The starting design was a nanobody modelled against a flavodoxin from Erysipelotrichaceae, with its CDR3 lying among several of the target's surface loops.

Target sequence: MSILVSYFSTGGVTANAAKKIAAVTGGRIFEIEPEIPYSFKDLDWMDSHSRSTLESKDPNAKVALKKLPNLIGVKTLFVGFPVWWYTCPKIIDTFLASLNLKGIQVIPFCTSGGTPLQTCEKKMKASNPGLDWKPGLRLTASTTLEQIRAWIDSLNLA

Starting nanobody: QVQLQESGGGLVQAGGSLRLSCTTSGLTLRNYWASWFRQAPGEEREFVGAISPIGGSTDYADSVKGRFTISRDNAKNTFYLQMNSLKTEDTAVYYCAAKNPEYKGNRDYYDYWGQGTQVTVSS

Here is the predicted structure of the unmutated complex.
Amino acid sequence: MSILVSYFSTGGVTANAAKKIAAVTGGRIFEIEPEIPYSFKDLDWMDSHSRSTLESKDPNAKVALKKLPNLIGVKTLFVGFPVWWYTCPKIIDTFLASLNLKGIQVIPFCTSGGTPLQTCEKKMKASNPGLDWKPGLRLTASTTLEQIRAWIDSLNLA
Amino acid sequence: QVQLQESGGGLVQAGGSLRLSCTTSGLTLRNYWASWFRQAPGEEREFVGAISPIGGSTDYADSVKGRFTISRDNAKNTFYLQMNSLKTEDTAVYYCAAKNPEYKGNRDYYDYWGQGTQVTVSS
């Protein structure tokens, strides 16, 4: 299986987006998990002292990972996340930095309340300039498998 | 199918009180950020207040602070707006809204909206 669909999700929205991409591509799914799970209090974005808020303010934050995927045979990595404060959560930066991605196409996808993926792509590309980034997609609950297929076809991965 | 339905609107004299309810179905409210908005005729919709999924944090517009209180009953999939010391300028259609907290940092964008309930404050 040459396609790995990885994602971070705290409430299932991004997990469902990843499942749709896996259904279209036949790719294997990998959940990006912190070693210490986020509680509801950790996720309170209106609390200036919550774990997620403190992580967002620290440009050097790293989030310990529960496990890493096996990349043998992988040529394409999808990386999915909910948008946190107009960028990816710090666990995504930690995940990408923890992998050897030479020769692997990296395709972002996100879920958001309205923030376009392009905002996140610019910051992710700046933080990871040596990766083979491909154009991503923002998915919503209404995104169809047909729309995902059209996106994947536009990337010329086959 | 997610549905939000406001109730409790009506006519009230200035200085009075009114309690709005937002009954939700098709979602588990405890997992959602819940908010009230209002829109007076000819004006843009404005934020009134928000409450976090478990109720640990609240935020209110300056125009209603100290007078309005948001609460939630997650067991009944319902959240509320208690409006006290009402003024004629509080006259508006009030909308409830819900947002999945998985994504963060955009106060004004919500996934689900109610149809609105009229509140009219007479002098």
């Amino acid at each position: 299986m040459s396609i790995l669909v990885s994602y971070f999700s705290t409430g299932g929205v991004t997990a469902n987006a990843a499942k749709k991409i896996a259904a279209v591509t036949g790719g294997r799914i990998f959940e990006i998990e912190p070693e210490i799970p986020y509680s509801f209090k950790d996720l309170d974005w209106m609390d200036s002292h919550s774990r997620s808020t403190l992580e967002s303010k620290d440009p050097n934050a790293k989030v310990a990972l529960k496990k890493l995927p096996n990349l043998i045979g992988v040529k394409t990595l999808f990386v999915g996340f909910p948008v946190w404060w107009y960028t990816c959560p710090k666990i995504i930066d930690t995940f990408l930095a923890s992998l050897n991605l030479k020769g692997i196409q990296v395709i972002p996808f996100c879920t958001s309340g309205g923030t376009p993926l392009q905002t996140c792509e610019k910051k992710m590309k700046a933080s990871n300039p040596g990766l083979d980034w491909k154009p991503g997609l923002r998915l919503t609950a209404s995104t169809t498998l047909e729309q995902i297929r059209a996106w994947i076809d536009s990337l010329n991965l086959a | 199918q997610v549905q939000l339905q406001e109730s409790g609107g009506g006519l009230v004299q200035a200085g009075g009180s009114l309690r709005l309810s937002c009954t939700t179905s098709g979602l588990t409210l405890r997992n959602y950020w819940a908010s009230w908005f209002r829109q007076a005729p000819g004006e843009e919709r404005e934020f009134v207040g928000a409450i976090s999924p478990i109720g640990g944090s609240t935020d209110y517009a300056d125009s209603v602070k100290g007078r309005f209180t948001i609460s939630r009953d997650n067991a009944k999939n319902t959240f509320y707006l208690q409006m006290n010391s009402l003024k004629t300028e509080d006259t508006a259609v009030y909308y409830c809204a819900a947002k999945n907290p998985e994504y963060k940092g955009n106060r004004d964008y919500y996934d689900y909206w109610g149809q609105g309930t009229q509140v009219t404050v007479s002098s």

Residues are numbered sequentially along each chain, not by an antibody scheme. In CDR3, Glu102 hydrogen-bonded to the target's Ser9–Thr14 segment, Tyr103 lay against target residues Thr111 to Gly113, and Lys104 reached among the target's Leu43, Trp45, Trp84 and Trp85. From CDR1 and CDR2, Trp33, Ile54, Ser57 and Asp59 covered a target patch formed by Phe40, Asp44, Trp45 and Met46. All structures and binding outcomes here came from a model's prediction of each variant's interface, not from measurement.

Round 1 tried Arg107→Ala, which was disfavored by the calculation. This CDR3 arginine had only grazed the target's Trp45, yet without it the nanobody could not be placed reliably. So slight a contact did not explain the loss, and the starting design remained the parent sequence.

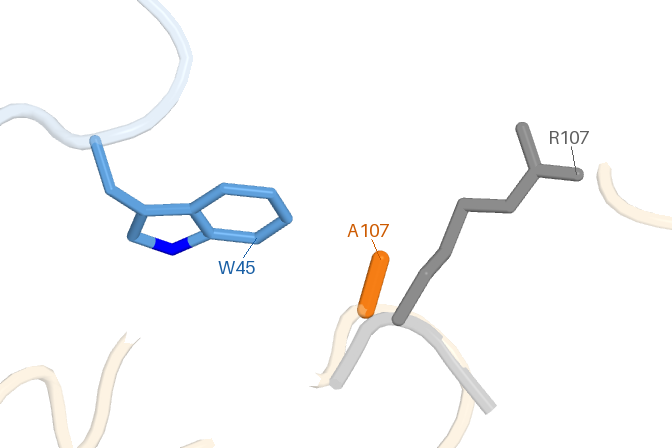
Arg107→Ala beside target Trp45, with the old side chain in gray, the new one in orange and the target in blue. The close-ups each come from a single predicted structure, whose polar contacts are dashed; the description keeps to bonds found in a majority of the models.

Round 2 combined Arg30→Val + Thr58→Leu + Glu102→Gln, and the variant was predicted to bind more weakly. Its position on the target was uncertain, so no new contacts could be read. Arg30 in CDR1 and Thr58 in CDR2 had been marginal, whereas Glu102 had bonded to the target's Ser9 and Thr14 and to the backbone from Gly11 to Thr14. Losing its charge was the likeliest cause, though this was not tested alone. None of the changes was kept.

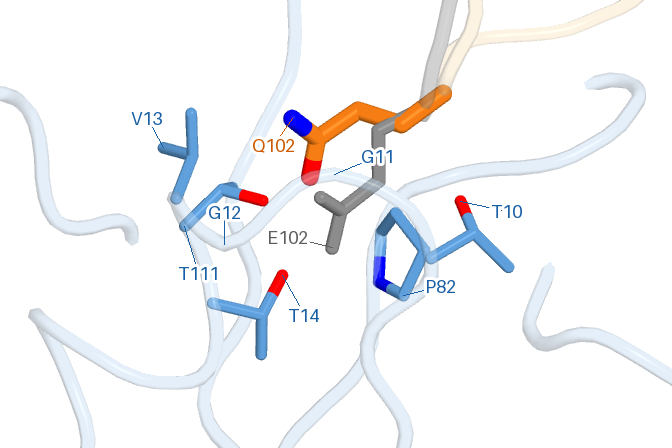
Glu102→Gln with target residues Thr10 to Thr14, Pro82 and Thr111.

Round 3 introduced Pro101→Phe + Asn106→Met + Tyr109→Glu, all in CDR3, and the calculation favored the set. Where proline had made no lasting contact, Phe101 met the target's Thr10, Gly11, Phe40 and Leu43. Met106 settled against target Tyr86, which asparagine had only brushed. Glu109 kept the tyrosine's contacts with target Gly113 and Gly114 and added a hydrogen bond to Thr115. The added nonpolar surface and the new bond could each have helped, and all three changes entered the parent sequence.

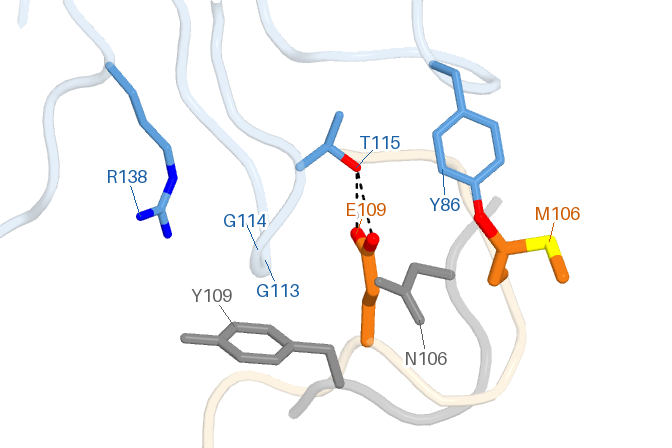
Tyr109→Glu and Asn106→Met with target Tyr86, Gly113, Gly114, Thr115 and Arg138.

In round 4, Glu102→Asp + Tyr103→Val + Lys104→Phe was predicted to bind far more weakly. Aspartate bonded to target Thr10 and the Gly11 backbone but lost the rest of the glutamate's network, perhaps because it is one carbon shorter. Val103 gave up most of the tyrosine's packing. Phe104 touched the same target side chains as lysine, but without the hydrogen bonds to the backbone of Leu43, Val83 and Trp85. With three neighbors disturbed together, the blame could not be divided, and the set was dropped.

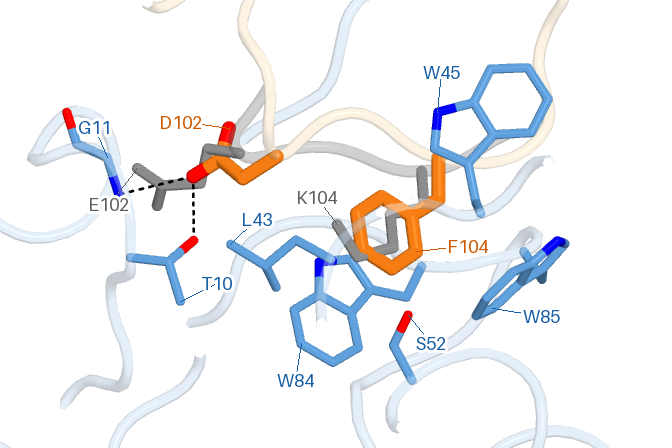
Glu102→Asp and Lys104→Phe with target Thr10, Gly11, Leu43, Trp45, Trp84 and Trp85.

Round 5 made the single change Lys104→Leu, which was predicted to bind more tightly. Leucine lost the hydrogen bond to the target's Leu43 backbone and the contact with Ser52, but stayed against Leu43, Trp45, Trp84 and Trp85 and preserved the main-chain bonds to Val83 and Trp85. Nearby, binder Met106 gained contact with Trp85 while Phe101 left Leu43. A pocket lined with tryptophans probably suited a nonpolar side chain better than a charged one, which must shed water to enter. Leu104 was carried forward.

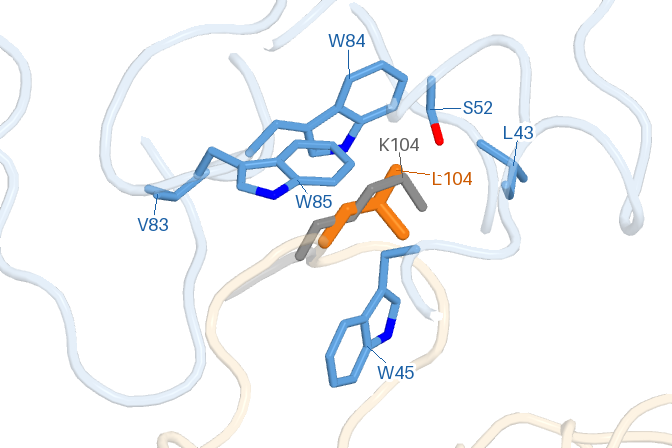
Lys104→Leu among target Leu43, Trp45, Ser52, Val83, Trp84 and Trp85.

Round 6 tested Gly105→Ser, and predicted binding was about the same. Like glycine, serine at this CDR3 position only skimmed the target's Trp45 and Trp85. Binder Phe101 regained target Leu43, while Met106 lost target Val83 and Trp85. The hydroxyl found no bonding partner on the target, and the parent sequence kept its glycine.

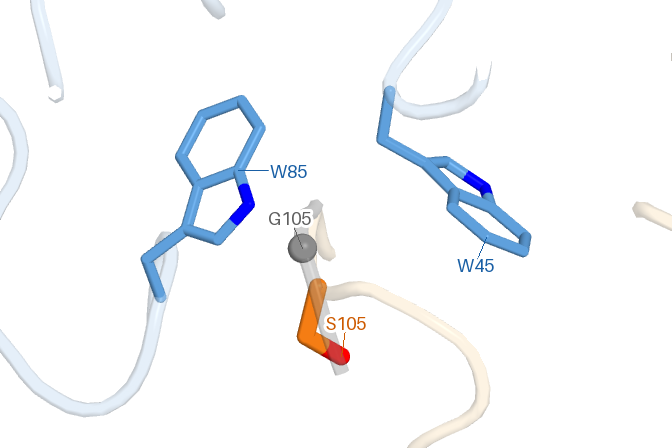
Gly105→Ser next to target Trp45 and Trp85.

In round 7, Gly105→Leu left the prediction essentially unchanged. Leucine did rest against the target's Trp45 and Trp85, and binder Asn100 and Phe101 picked up target Val13 and Leu43, respectively, but Met106 again lost Trp85. Position 105 seemed to have room for a side chain without rewarding either one tried, so glycine stayed.

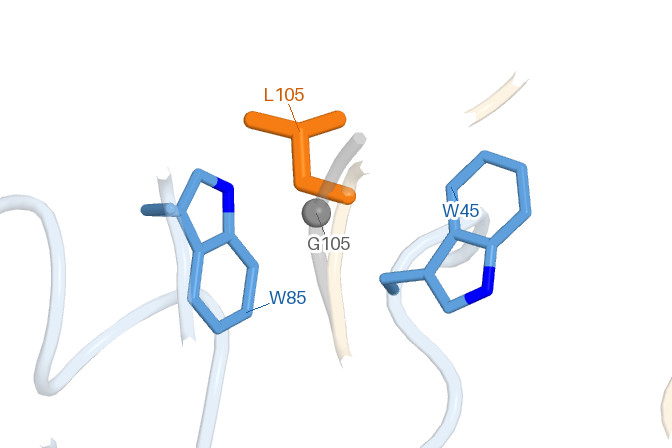
Gly105→Leu next to target Trp45 and Trp85.

Round 8 tried Glu102→Lys, which the calculation strongly disfavored. Lysine still touched the target's Gly11 and Val13 and kept its main-chain bond to Trp84, but every hydrogen bond to the Ser9–Thr14 segment disappeared. That segment runs from a loop into the start of a helix, where backbone NH groups and hydroxyls commonly cradle an anion. A carboxylate can accept their hydrogen bonds and an ammonium group cannot, which probably explained the size of the loss. Glu102 was retained.

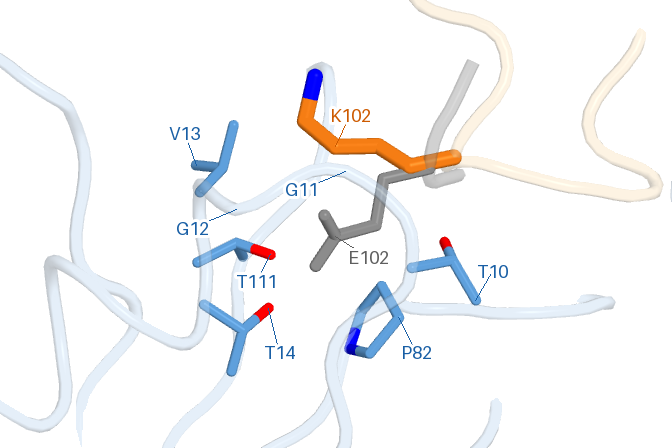
Glu102→Lys with target residues Thr10 to Thr14, Pro82 and Thr111.

Round 9 tried Lys99→Ile, which the calculation favored. Lysine, near the base of CDR3, had leaned on target Trp45, whereas isoleucine made only a glancing contact with target Gly113. The gains appeared further along the loop, where Asn100, Phe101 and Tyr103 reached the target's Val13, Leu43 and Pro82, respectively. The branched side chain may therefore have acted indirectly, by adjusting how CDR3 sat. Ile99 joined the parent sequence.

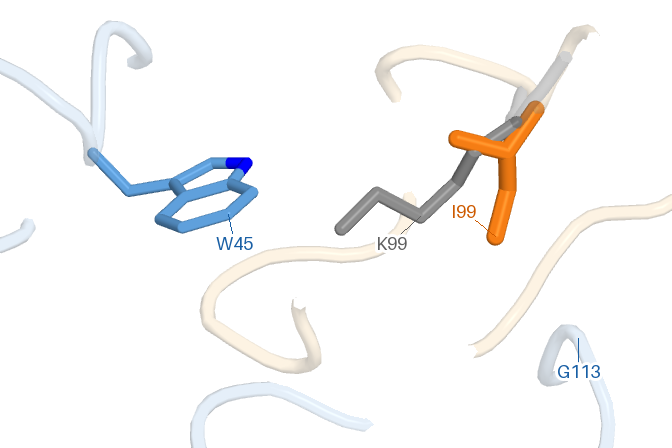
Lys99→Ile with target Trp45 and Gly113.

Round 10 brought Asn31→Arg + Ala34→Val + Ile54→Leu, with no appreciable shift in predicted binding. In CDR1, Arg31 just reached target Gly11 and position 34 stayed out of the interface. In CDR2, Leu54 took over the isoleucine's contact with target Phe40. Binder Met106 gained contact with target Trp84, and Asp108 bonded to target Tyr86, but these additions brought no net benefit and the changes were set aside.

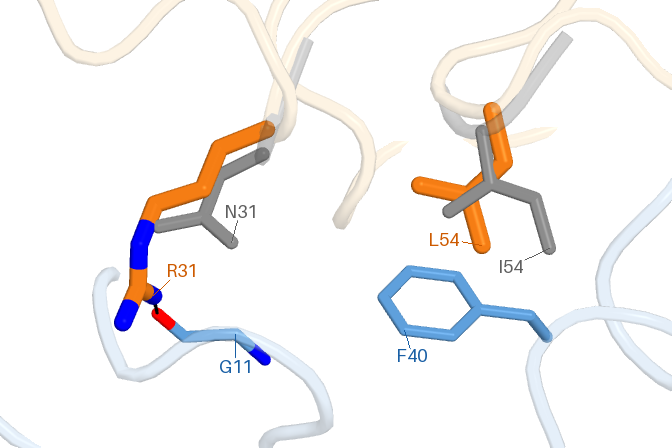
Ile54→Leu and Asn31→Arg with target Gly11 and Phe40.

Round 11 took Ile54→Leu alone, and the calculation was indifferent to it. Both isomers lay against the target's Phe40, apparently offering its ring equivalent nonpolar surface despite their different branching. Ile54 remained in the parent sequence.

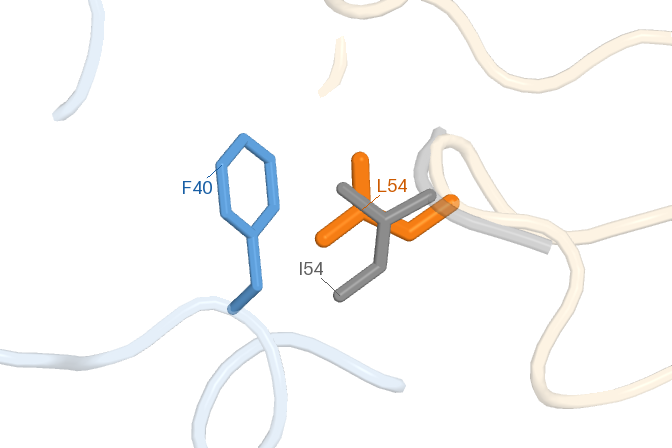
Ile54→Leu beside target Phe40.

Round 12 combined Asn31→Arg + Trp33→Ala + Asp108→Gly, and the variant was predicted to bind more tightly. Alanine surrendered most of the tryptophan's contact with target Asp44, Trp45 and Met46, but the binder's Ser52 and Ser57 now pressed against Met46. Arg31 bonded to the target's Gly11 backbone, and the main chain of CDR3 residues Arg107 and Gly108 bonded to target Tyr86. Neither Asn31 nor Asp108 had held a steady contact. In exchange, binder Asn100 lost target Val13, and Phe101 lost Thr10 and Leu43. Removing a bulky ring and adding a flexible glycine may have let the loops reseat, although no single change could be credited. All three were carried forward.

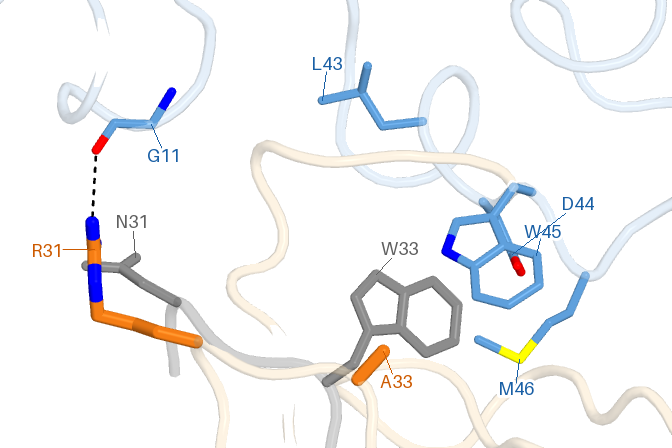
Trp33→Ala and Asn31→Arg with target Gly11, Leu43, Asp44, Trp45 and Met46.

In round 13, Tyr110→Arg was disfavored by the calculation. This CDR3 tyrosine had lightly touched target Trp45 and Gly113, and arginine brushed only Gly113. Binder Phe101 and Glu109 gained contacts, but Arg31, Asp59 and Gly108 lost theirs with the target's Gly11, Met46 and Tyr86, respectively. The tyrosine may have supported the arrangement of the loops from the edge of the interface, and it was kept.

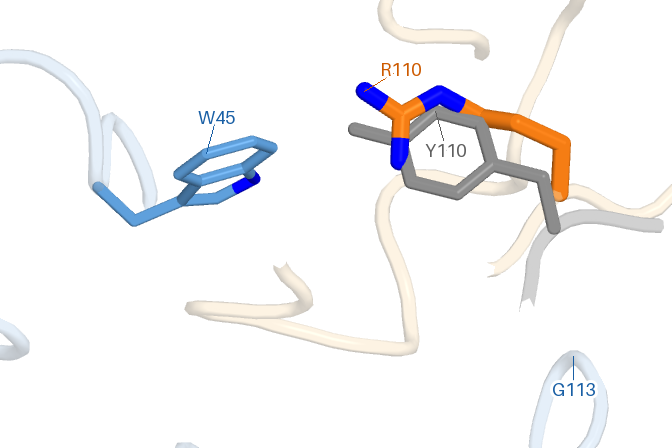
Tyr110→Arg with target Trp45 and Gly113.

Round 14 tested Phe101→Trp, which was predicted to bind more weakly. Phenylalanine had bridged the target's Gly11 and Phe40. Tryptophan held on to Phe40 and spread over Leu43, Asp44 and Trp45, but left Gly11. Binder Arg31 also lost its bond to Gly11, and binder Ser52 came away from target Met46. The larger ring seemed to win its contacts at the expense of others, so Phe101 stayed.

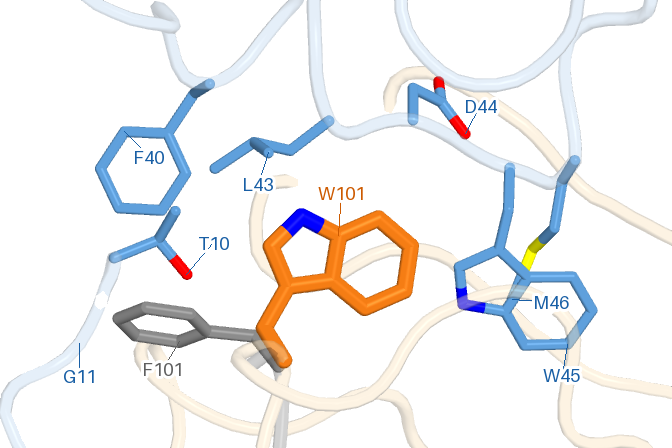
Phe101→Trp with target Thr10, Gly11, Phe40 and Leu43 to Met46.

Round 15 introduced Ala33→Leu + Glu102→Leu + Leu104→Pro, a set strongly disfavored by the calculation. Leu33 filled space against target Trp45 and Met46, while the binder's Arg31, Ser52 and Ser57 each lost an interaction. Leu102 had no polar side chain to bond with the target's Ser9–Thr14 segment. Pro104 still occupied the tryptophan pocket but lost the main-chain bond to target Val83, as expected of a residue with no backbone NH. Round 8 made position 102 a likely contributor, without clearing the other two. The parent sequence was unchanged.

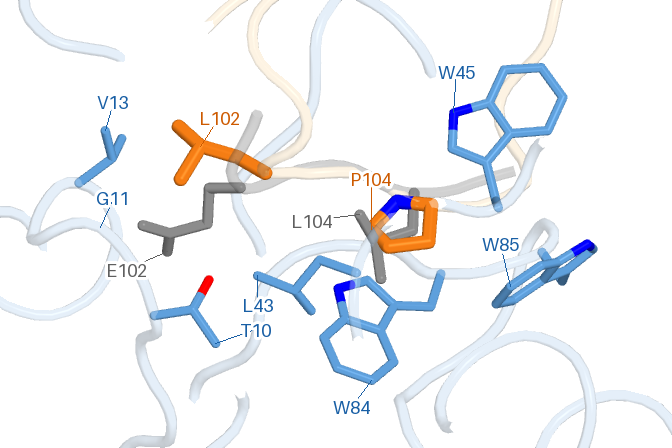
Glu102→Leu and Leu104→Pro with target Thr10, Gly11, Val13, Leu43, Trp45, Trp84 and Trp85.

Round 16 tried Arg30→Glu, and predicted binding held level. Neither side chain at this CDR1 position made a lasting contact with the target, which was consistent with a charge reversal mattering so little. The change was not adopted.

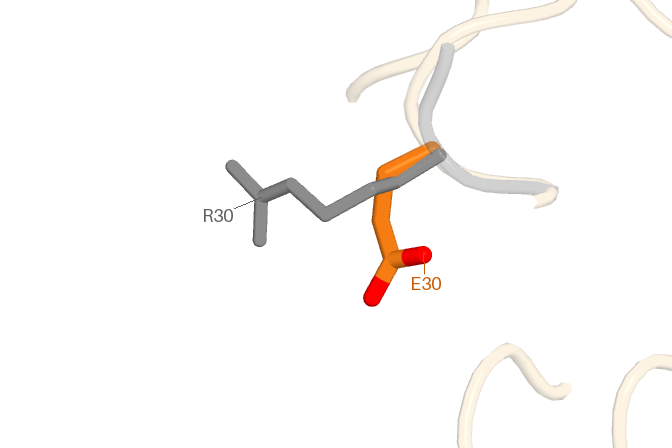
Arg30→Glu, with no target residue near enough to be drawn.

The best design overall emerged from round 12 and carried Asn31→Arg + Trp33→Ala + Lys99→Ile + Pro101→Phe + Lys104→Leu + Asn106→Met + Asp108→Gly + Tyr109→Glu. It was predicted to bind far more tightly than the starting design, and its interface was modelled with confidence.

Final nanobody: QVQLQESGGGLVQAGGSLRLSCTTSGLTLRRYAASWFRQAPGEEREFVGAISPIGGSTDYADSVKGRFTISRDNAKNTFYLQMNSLKTEDTAVYYCAAINFEYLGMRGEYDYWGQGTQVTVSS

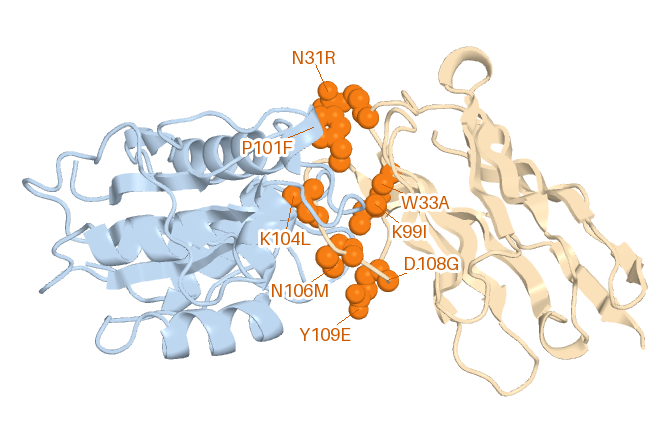
The whole final complex, with the target in pale blue, the binder in pale orange and the side chains that differ from the start as orange spheres.

Taken together, the predictions favored a CDR3 with two chemically different anchors. One was glutamate at 102, with the charge and reach to accept hydrogen bonds throughout the target's Ser9–Thr14 segment. The other was leucine at 104, nonpolar among target Leu43, Trp45, Trp84 and Trp85, with its backbone free to pair with Val83 and Trp85. Around them, the preferred design had phenylalanine at 101 against target Phe40, tyrosine at 103 along target Thr111 to Gly113, and isoleucine at 99 near the base of the loop. Nonpolar Met106, hydrogen-bonding Glu109 and Arg31, and small residues at 33 and 108 were favored only within groups, so their separate worth remained unknown.

The predictions argued most clearly against replacing Glu102: every variant that did so fared worse, though only lysine was tested alone. They also disfavored tryptophan at 101, alanine at 107 and arginine at 110, the latter two a warning that residues with little target contact could still matter. Phenylalanine and proline at 104 appeared only in disfavored combinations, both with lost backbone pairing. Binder positions 30, 54 and 105 tolerated the single changes tried, but offered no predicted gain.